# An antibody Fv against a response regulator transcription factor

The target is a response regulator transcription factor from the Terrabacteria group: MAGCRLSPREREVLGLVAEGRTNAEVAALLGISSETVKTHVSRILAKLGVQSRHQAAAWWQRKGPREPDGKEPTAGG

The starting Fv, with each chain numbered sequentially, is: VH: QVQLVQSGAELKKPGSSVKVSCKASGYTSIYFNFNWVKQAPGQGLEWIGRILYYNGITHYNQDFKDKATLTVDKSTNTAYMELSSLRSEDTAVYYCARVYYNGKYDWGQGTLVTVSS VL: DIQMTQSPSTLSASVGDRVTITCKASENIIKDLSWYQQKPGKAPKLLIYGTSNLHTGVPSRFSGSGSGTDFTLTISSLQPDDFATYYCGQNFDSPYTFGQGTKVEVK

Folding the sequences together gives this model.
């Protein structure tokens, strides 16, 4: 392991990548640029010590979900 | 283009709650989020939190975690922010904003919430 | 939290002046920085997104530059419509944060 923990944004990005979202979809969902998503993915790969987003997604399936972000989603208001 | 129209000004007593609405109109992708921003009188901008439109997942500024509750109603394309246990410090203009790729913001017109006895 | 610090807080300028406003992030935010203009009683208006991309309808006298932690908004020749308060904001990480604002006022 690279020894660096993922930032809150890096955890959000990796979670969406693990769902099969493209960089463009992640960018739209989080309100950031696709270029910034690519940067976060590159940082994630380095921090996890893996070589591809597929390997990062596999890591997430085994180890990633530790604490949920925020409040639970609610249907309609 | 997407337009965001917020509910009207509110005059509230301390201890009560308020629910501000933000209706999106126009054709939209499901890949965006609603953000809420506070601007107290004479002050700058403070991010409250965001809610993802397609699945309702929220992320809050910790300073607002116990103050604000964000929801979305997909049937009406409307986002809501409820502020609880109102105090005078909650007096502010509250903006909703659509934030999408490249950090673009489409801002609502703002809703003044005044808390006074 | 990523703190955004603007300089100066207030700037007195005349029509035709070149105006430069700086924004410094407490951490590397790469290029995930936007600039907003706000006039009294109005919602903020997006000027620049992703550090240097001019939003549709914004006059070409506005430009943005920088990366990492140091960012600049430049108005090449100030116009009467440009007297306002300017904010930078970052979307790199939560909570999203804004600079404290720079008021550009008539000299």
């Amino acid at each position: 392991m690279a020894g660096c923990r993922l930032s809150p944004r890096e955890r959000e990005v990796l979670g969406l990548v693990a769902e099969g979202r493209t960089n463009a979809e992640v960018a739209a969902l989080l309100g950031i640029s696709s270029e910034t998503v690519k940067t976060h993915v590159s940082r994630i790969l380095a921090k996890l010590g893996v070589q591809s987003r597929h390997q990062a997604a596999a890591w997430w399936q085994r180890k990633g979900p530790r604490e949920p972000d925020g409040k639970e989603p609610t249907a309609g208001g | 283009q997407v337009q965001l129209v917020q509910s009207g000004a509110e005059l509230k007593k301390p201890g009560s709650s308020v629910k501000v609405s933000c209706k999106a109109s126009g054709y939209t992708s499901i890949y965006f989020n609603f953000n809420w921003v506070k601007q107290a009188p004479g002050q700058g901008l403070e991010w409250i939190g965001r809610i993802l439109y397609y699945n309702g997942i929220t992320h809050y500024n910790q300073d607002f975690k116990d103050k604000a509750t964000l929801t979305v109603d997909k049937s009406t394309n409307t986002a809501y922010m409820e502020l609880s246990s109102l105090r005078s410090e909650d007096t502010a203009v509250y903006y909703c904003a659509r934030v999408y790729y490249n950090g673009k913001y489409d801002w609502g017109q703002g809703t003044l919430v005044t808390v006074s006895s | 939290d990523i703190q955004m610090t603007q300089s100066p807080s207030t700037l007195s300028a005349s029509v035709g002046d070149r105006v430069t406003i700086t924004c410094k992030a407490s951490e590397n935010i790469i290029k995930d920085l936007s600039w907003y203009q706000q006039k009294p009683g109005k919602a903020p208006k997006l000027l620049i997104y992703g550090t240097s991309n001019l939003h549709t309808g914004v006059p070409s006298r506005f430009s943005g530059s920088g990366s990492g932690t140091d960012f600049t908004l430049t108005i090449s020749s100030l116009q009467p419509d440009d007297f306002a308060t300017y904010y930078c904001g970052q979307n790199f990480d939560s909570p999203y944060t804004f600079g404290q604002g720079t008021k550009v006022e008539v000299k």

Nothing here is measured: structures and binding effects alike are computational predictions.

## The heavy-chain loops

Heavy-chain Y54 hydrogen-bonds to target E19 and packs against R21 and L29, while heavy-chain Y101 grazes target A27, A28, G31 and I32. Do Y54L and Y101Q together strengthen, weaken or preserve binding?

They are predicted to preserve it, and the starting design remains the parent. L54 keeps the packing but has no hydroxyl for E19. Q101 rests against A28, and small gains elsewhere may offset the lost bond.

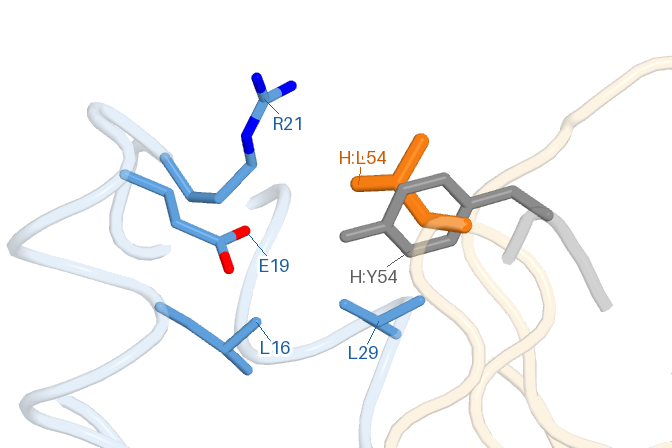
Heavy-chain Y54L, with the old side chain in gray, the new one in orange and target L16, E19, R21 and L29 in blue. Only one of the repeated predictions is pictured each time, with dashes for its possible hydrogen bonds; some don't hold up in repeat predictions, and the text doesn't count them.

What is the likely effect of heavy-chain Y100W, where the tyrosine only brushes target A28 and G31?

A gain is predicted, and this design becomes the parent. W100 merely skims G31 and I32. Heavy-chain H59 now packs against target E12, but light-chain N91 loses its hydrogen bond to the target G31 backbone. The contacts offer no clear explanation.

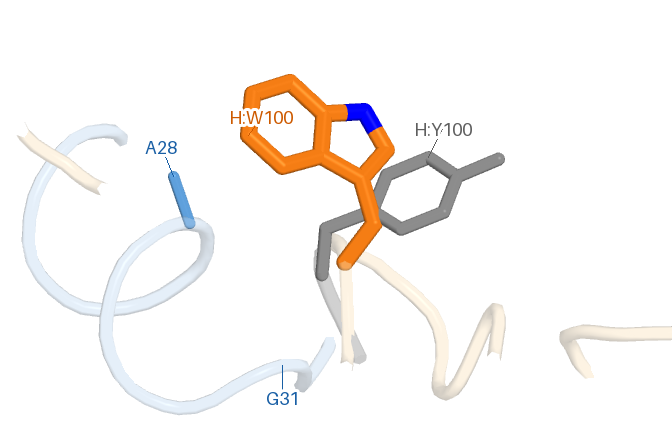
Heavy-chain Y100W beside target A28 and G31.

## The light-chain loops

Light-chain D32 packs against target I32 and T36 and hydrogen-bonds to S33 and T36. Does D32E improve recognition?

No, predicted recognition is about the same, so the parent stays. Light-chain N91 regains its bond, but E32 simply repeats the aspartate's contacts. Extra length seems to add little when the shorter acid already reaches.

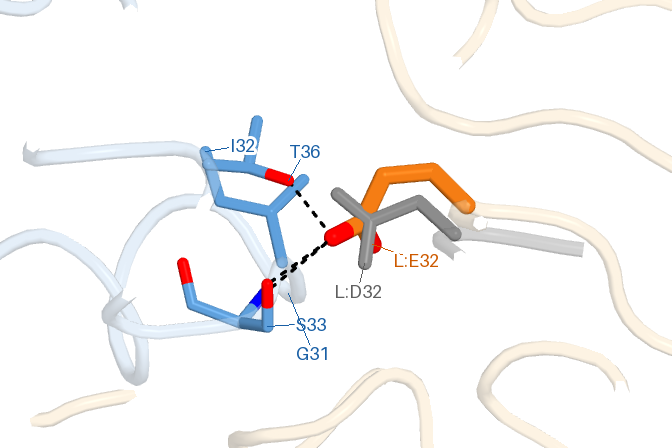
Light-chain D32E beside target G31, I32, S33 and T36.

Compared with the parent, how does binding fare with light-chain S94L, where the serine lightly touches target R9 and E12?

Modelled binding improves, and the mutation is kept. L94 itself only grazes P8, R9 and E12, but the Fv shifts on the target. Light-chain D93 gains a hydrogen bond to the R9 backbone, while heavy-chain H59 leaves P8. The bulkier side chain may help by changing how the loop sits.

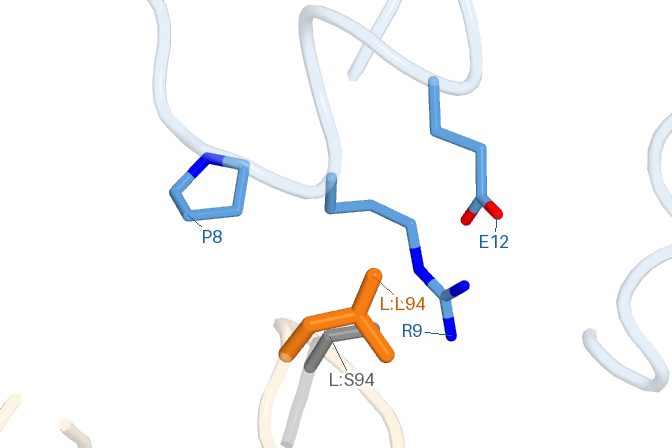
Light-chain S94L beside target P8, R9 and E12.

Say we put light-chain D32E into this parent, where the aspartate makes only glancing contact with target I32 and T36. Gain, loss or no real change?

A predicted gain, and it is carried forward. E32 packs against both residues and hydrogen-bonds to T36 and to the side chain and backbone of S33. After the shift, glutamate's extra methylene probably spans a gap that aspartate cannot. A mutation's value can depend on its background.

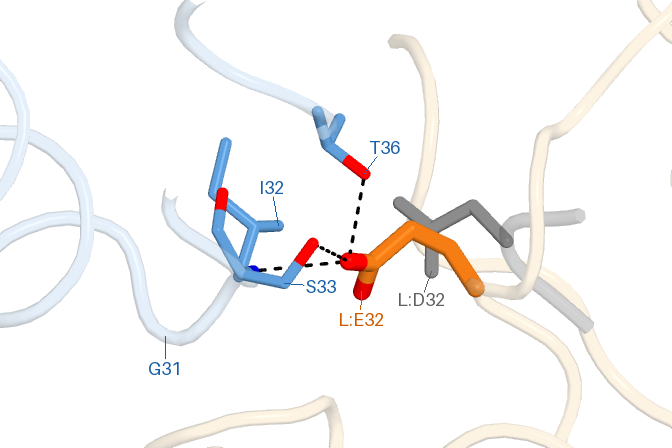
Light-chain D32E beside target G31, I32, S33 and T36.

## Along the target's helices

Heavy-chain Y54 now packs against target L29, and heavy-chain N55 has no lasting contact. In your opinion, does a design with Y54N and N55R bind more poorly, more strongly or comparably?

More poorly, by prediction, so it is set aside. R55 forms a salt bridge with target E19, but N54 loses its hold on the target. An exposed charge pair may be a poor trade for covering L29, though the two mutations are not tested separately.

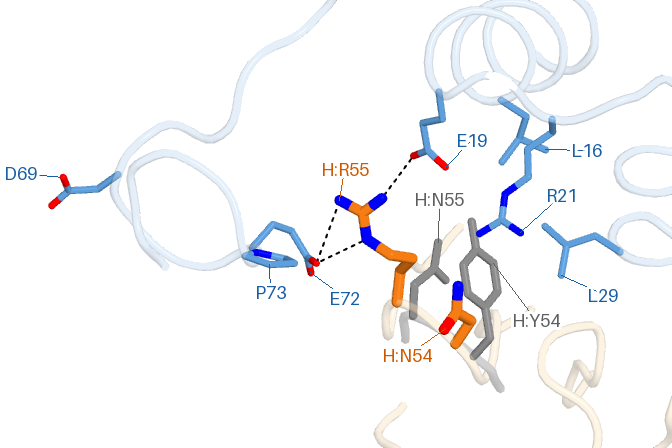
Heavy-chain Y54N and N55R with target L16, E19, R21 and L29.

Heavy-chain V99 grazes target G31. Light-chain F92 packs against target T36, H40 and R43, and its backbone hydrogen-bonds to R9 and H40. What is your best estimate for heavy-chain V99L with light-chain F92V?

Binding weakens, by this estimate, and the parent stands. L99 packs against G31, while V92 keeps the backbone bonds but loses all the ring's packing. Valine is probably too short to cover this helix face, although it cannot be assigned the blame alone.

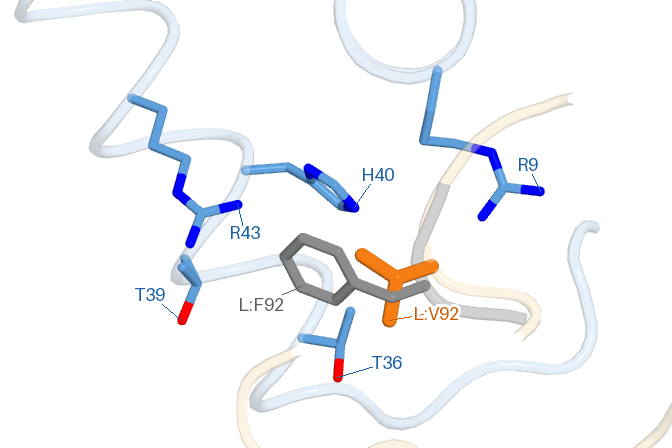
Light-chain F92V beside target R9, T36, T39, H40 and R43.

Heavy-chain Y31 lies against target A28 and L29, and light-chain I30 against target T39. What is the likely effect of heavy-chain Y31A with light-chain I30L?

Likely a gain in predicted binding, and both are kept. Alanine preserves the two contacts, suggesting that the ring is dispensable. Light-chain L30 reaches T36 as well as T39, and both heavy-chain V99 and light-chain N91 re-engage target G31. A closer fit is plausible, but either mutation could be responsible.

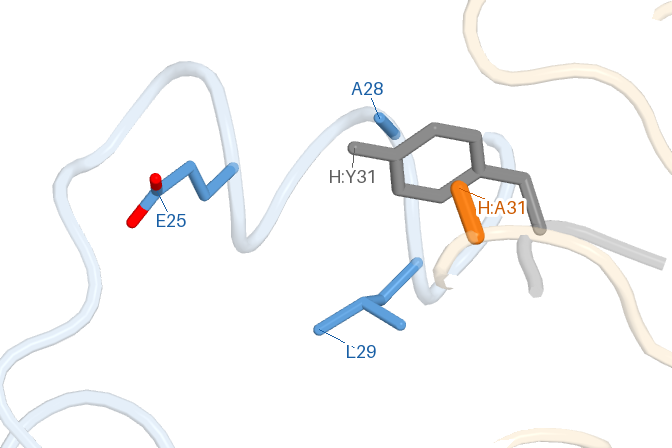
Heavy-chain Y31A beside target E25, A28 and L29.

Does heavy-chain V99T improve recognition, given that the valine packs against target G31?

No, computed recognition is essentially unaffected, and the parent stays. The similarly sized but more polar threonine only brushes G31, and heavy-chain A31 leaves target L29. Both contacts appear to be minor.

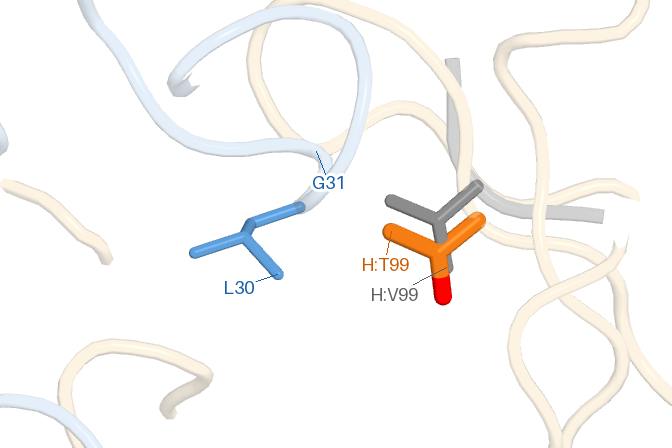
Heavy-chain V99T beside target L30 and G31.

## The light chain at target P8, R9 and T36

Light-chain E32 engages target I32, S33 and T36, and light-chain L94 packs against target P8. How does reverting both, with E32D and L94S, compare with the parent?

Predicted binding declines sharply, and the design is dropped. D32 keeps the side-chain hydrogen bonds but loses the packing and the bond to the S33 backbone. S94 rests against R9 instead of P8. Light-chain L30 also slips off target T36 and T39, suggesting that the shorter residues seat the light chain differently.

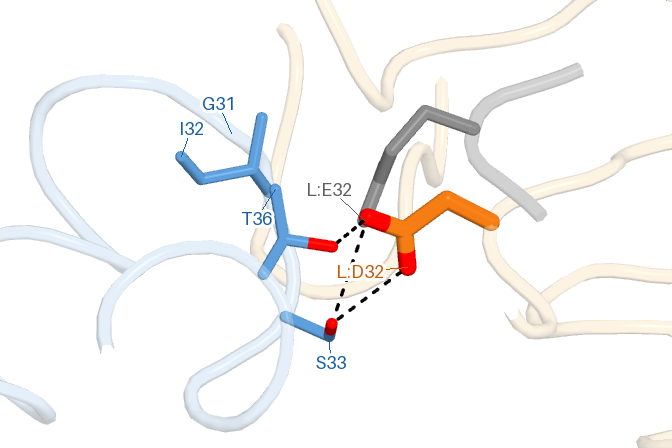
Light-chain E32D beside target G31, I32, S33 and T36.

Say we make only light-chain L94S, replacing the leucine that lies against target P8. Gain, loss or no real change?

A large predicted loss, so leucine stays. Serine just skims P8, R9 and E12. This reversion is enough for a steep drop even with light-chain E32 present. Leucine's nonpolar bulk probably suits the proline ring and steadies the loop, though the contact change is modest for so large an effect.

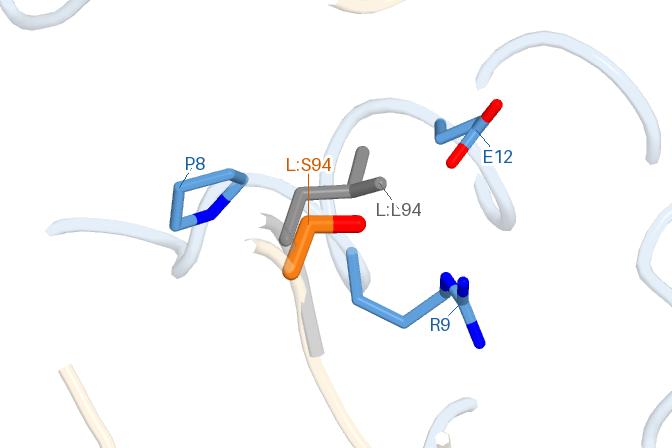
Light-chain L94S beside target P8, R9 and E12.

Light-chain D93 hydrogen-bonds to target S7 and the R9 backbone, and packs against R9. In your opinion, does D93Y bind more poorly, more strongly or comparably?

Far more poorly, the prediction says, and it is not kept. Y93 gives up all those contacts for a hydrogen bond to target R43. A small carboxylate is well suited to accepting hydrogen bonds at the start of a helix, where backbone NH groups are free. Tyrosine probably cannot fill that role.

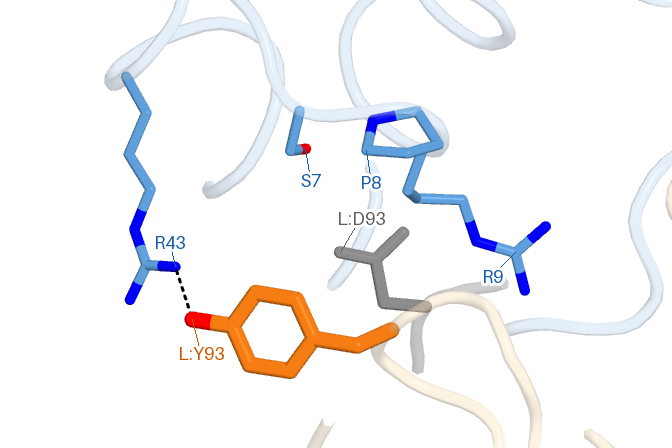
Light-chain D93Y beside target S7, P8, R9 and R43.

## CDR-H2 and the surrounding loops

In the heavy chain, I30 has no stable contact, and R50 forms a salt bridge with target E12 close to the like-charged R9. V99 packs against target G31, and Y101 grazes G31 and I32. Do I30T, R50K, V99T and Y101P together strengthen, weaken or preserve binding?

They strengthen it, by this estimate, giving a new parent. K50 keeps the salt bridge and remains near R9, P101 packs against A28, and neither threonine holds a contact. Heavy-chain H59 also packs against E12. Proline may stiffen CDR-H3, but no single mutation can be credited, and V99T alone made little difference earlier.

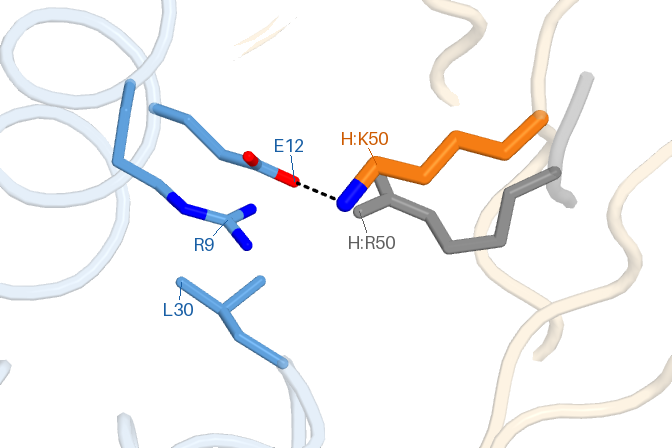
Heavy-chain R50K beside target R9, E12 and L30.

Heavy-chain T58 has no regular contact. In the light chain, F92 packs against target T36 and H40, L94 now grazes P8, R9 and E12, and Y96 both packs against and hydrogen-bonds to R9. What is the likely effect of heavy-chain T58I with light-chain F92W, L94V and Y96F?

A large loss is expected, and the parent stands. I58 stays clear of the target, W92 adds packing against T39, and V94 touches P8. F96 lacks the hydroxyl that bonds to R9, and heavy-chain Y54 leaves target R21. The missing hydroxyl or the shorter residue at 94 could be costly, but neither is isolated.

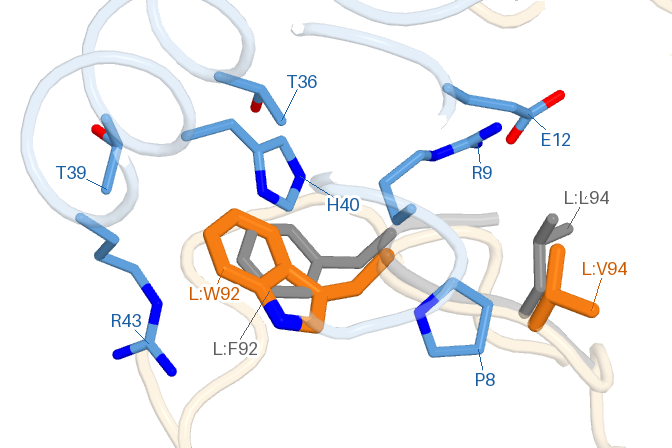
Light-chain F92W and L94V with target P8, R9, E12, T36, T39, H40 and R43.

Heavy-chain N55 brushes target E19, and heavy-chain I57 has no lasting contact. Light-chain L30 and F92 together cover target T36, T39 and H40. Do heavy-chain N55K and I57L, with light-chain L30R and F92E, improve recognition?

No, predicted recognition is much worse, and the design is discarded. Its placement on the target is too uncertain to describe new contacts. Putting charges at two nonpolar packing positions is a plausible cause, but remains a guess among four mutations.

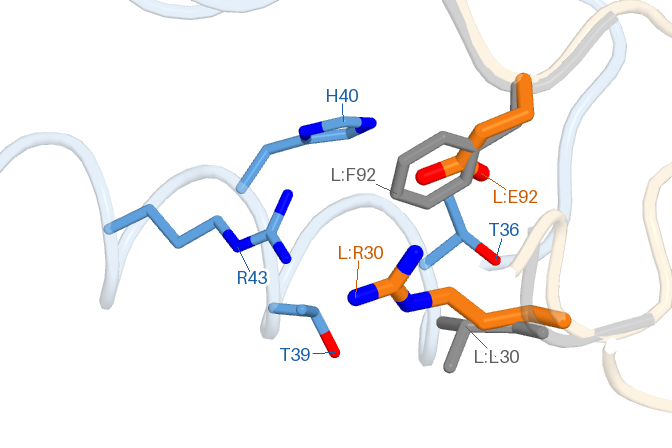
Light-chain L30R and F92E beside target T36, T39, H40 and R43.

How does heavy-chain T58Y, replacing a threonine with no persistent target contact, compare with the parent?

Modelled binding is on a par, so threonine stays. Y58 packs against target K71, E72 and P73 and hydrogen-bonds to the E72 backbone. This stretch near the C-terminus may be flexible, which could explain why touching it adds so little.

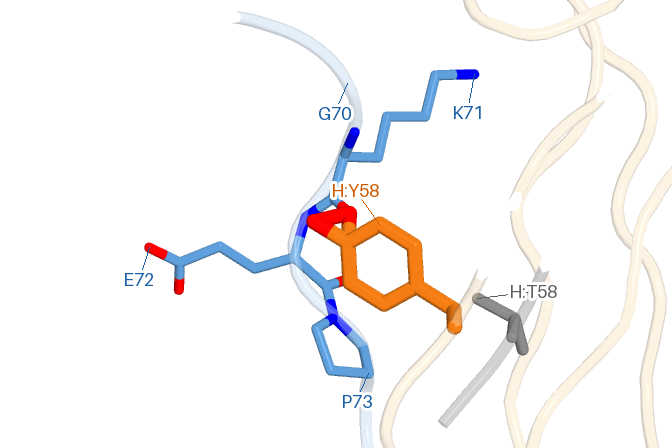
Heavy-chain T58Y beside target G70, K71, E72 and P73.

## The whole interface

The best design carries heavy-chain I30T, Y31A, R50K, V99T, Y100W and Y101P, and light-chain I30L, D32E and S94L. It is predicted to bind far better than the starting Fv, with a confidently modelled interface.

Its sequence is: VH: QVQLVQSGAELKKPGSSVKVSCKASGYTSTAFNFNWVKQAPGQGLEWIGKILYYNGITHYNQDFKDKATLTVDKSTNTAYMELSSLRSEDTAVYYCARTWPNGKYDWGQGTLVTVSS VL: DIQMTQSPSTLSASVGDRVTITCKASENILKELSWYQQKPGKAPKLLIYGTSNLHTGVPSRFSGSGSGTDFTLTISSLQPDDFATYYCGQNFDLPYTFGQGTKVEVK

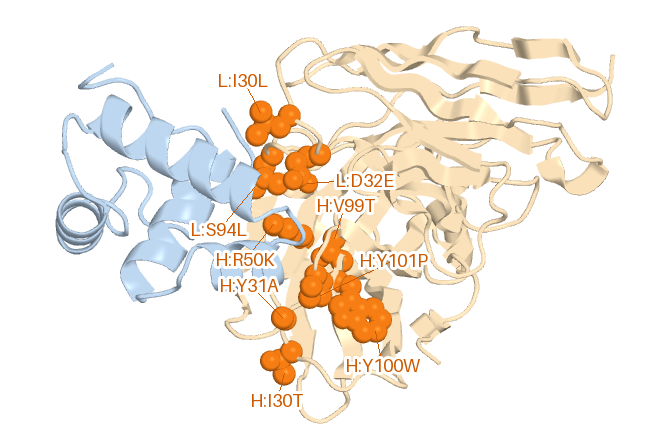
The final complex, with the target in pale blue, the binder in pale orange and side chains that differ from the start as orange spheres.

The predictions favor a light chain fitted closely around target S7 to R9 and S33 to H40. The clearest preferences are leucine at light-chain 94, near target P8, and aspartate at 93 for S7 and the R9 backbone. With that leucine present, glutamate at light-chain 32 is favored for reaching target S33 and T36. Evidence from combined mutations also supports nonpolar packing by light-chain L30 and F92, and the hydroxyl of light-chain Y96 for target R9.

In the heavy chain, the favored design has a positive charge at 50 for target E12, a large side chain at 54 over target L29, and compact residues at 31 and 101 against target A28. Backbone hydrogen bonds from heavy-chain N33 to target L29 and from heavy-chain G103 to target G31 complete the site. Tryptophan at heavy-chain 100 is also favored, for no evident reason.

The predictions argue against serine at light-chain 94 and tyrosine at 93. More tentatively, they disfavor shrinking light-chain 92, placing charges at light-chain 30 and 92, or trading the packing at heavy-chain 54 for a nearby salt bridge. Extra contact with the target's C-terminal stretch brings no predicted benefit.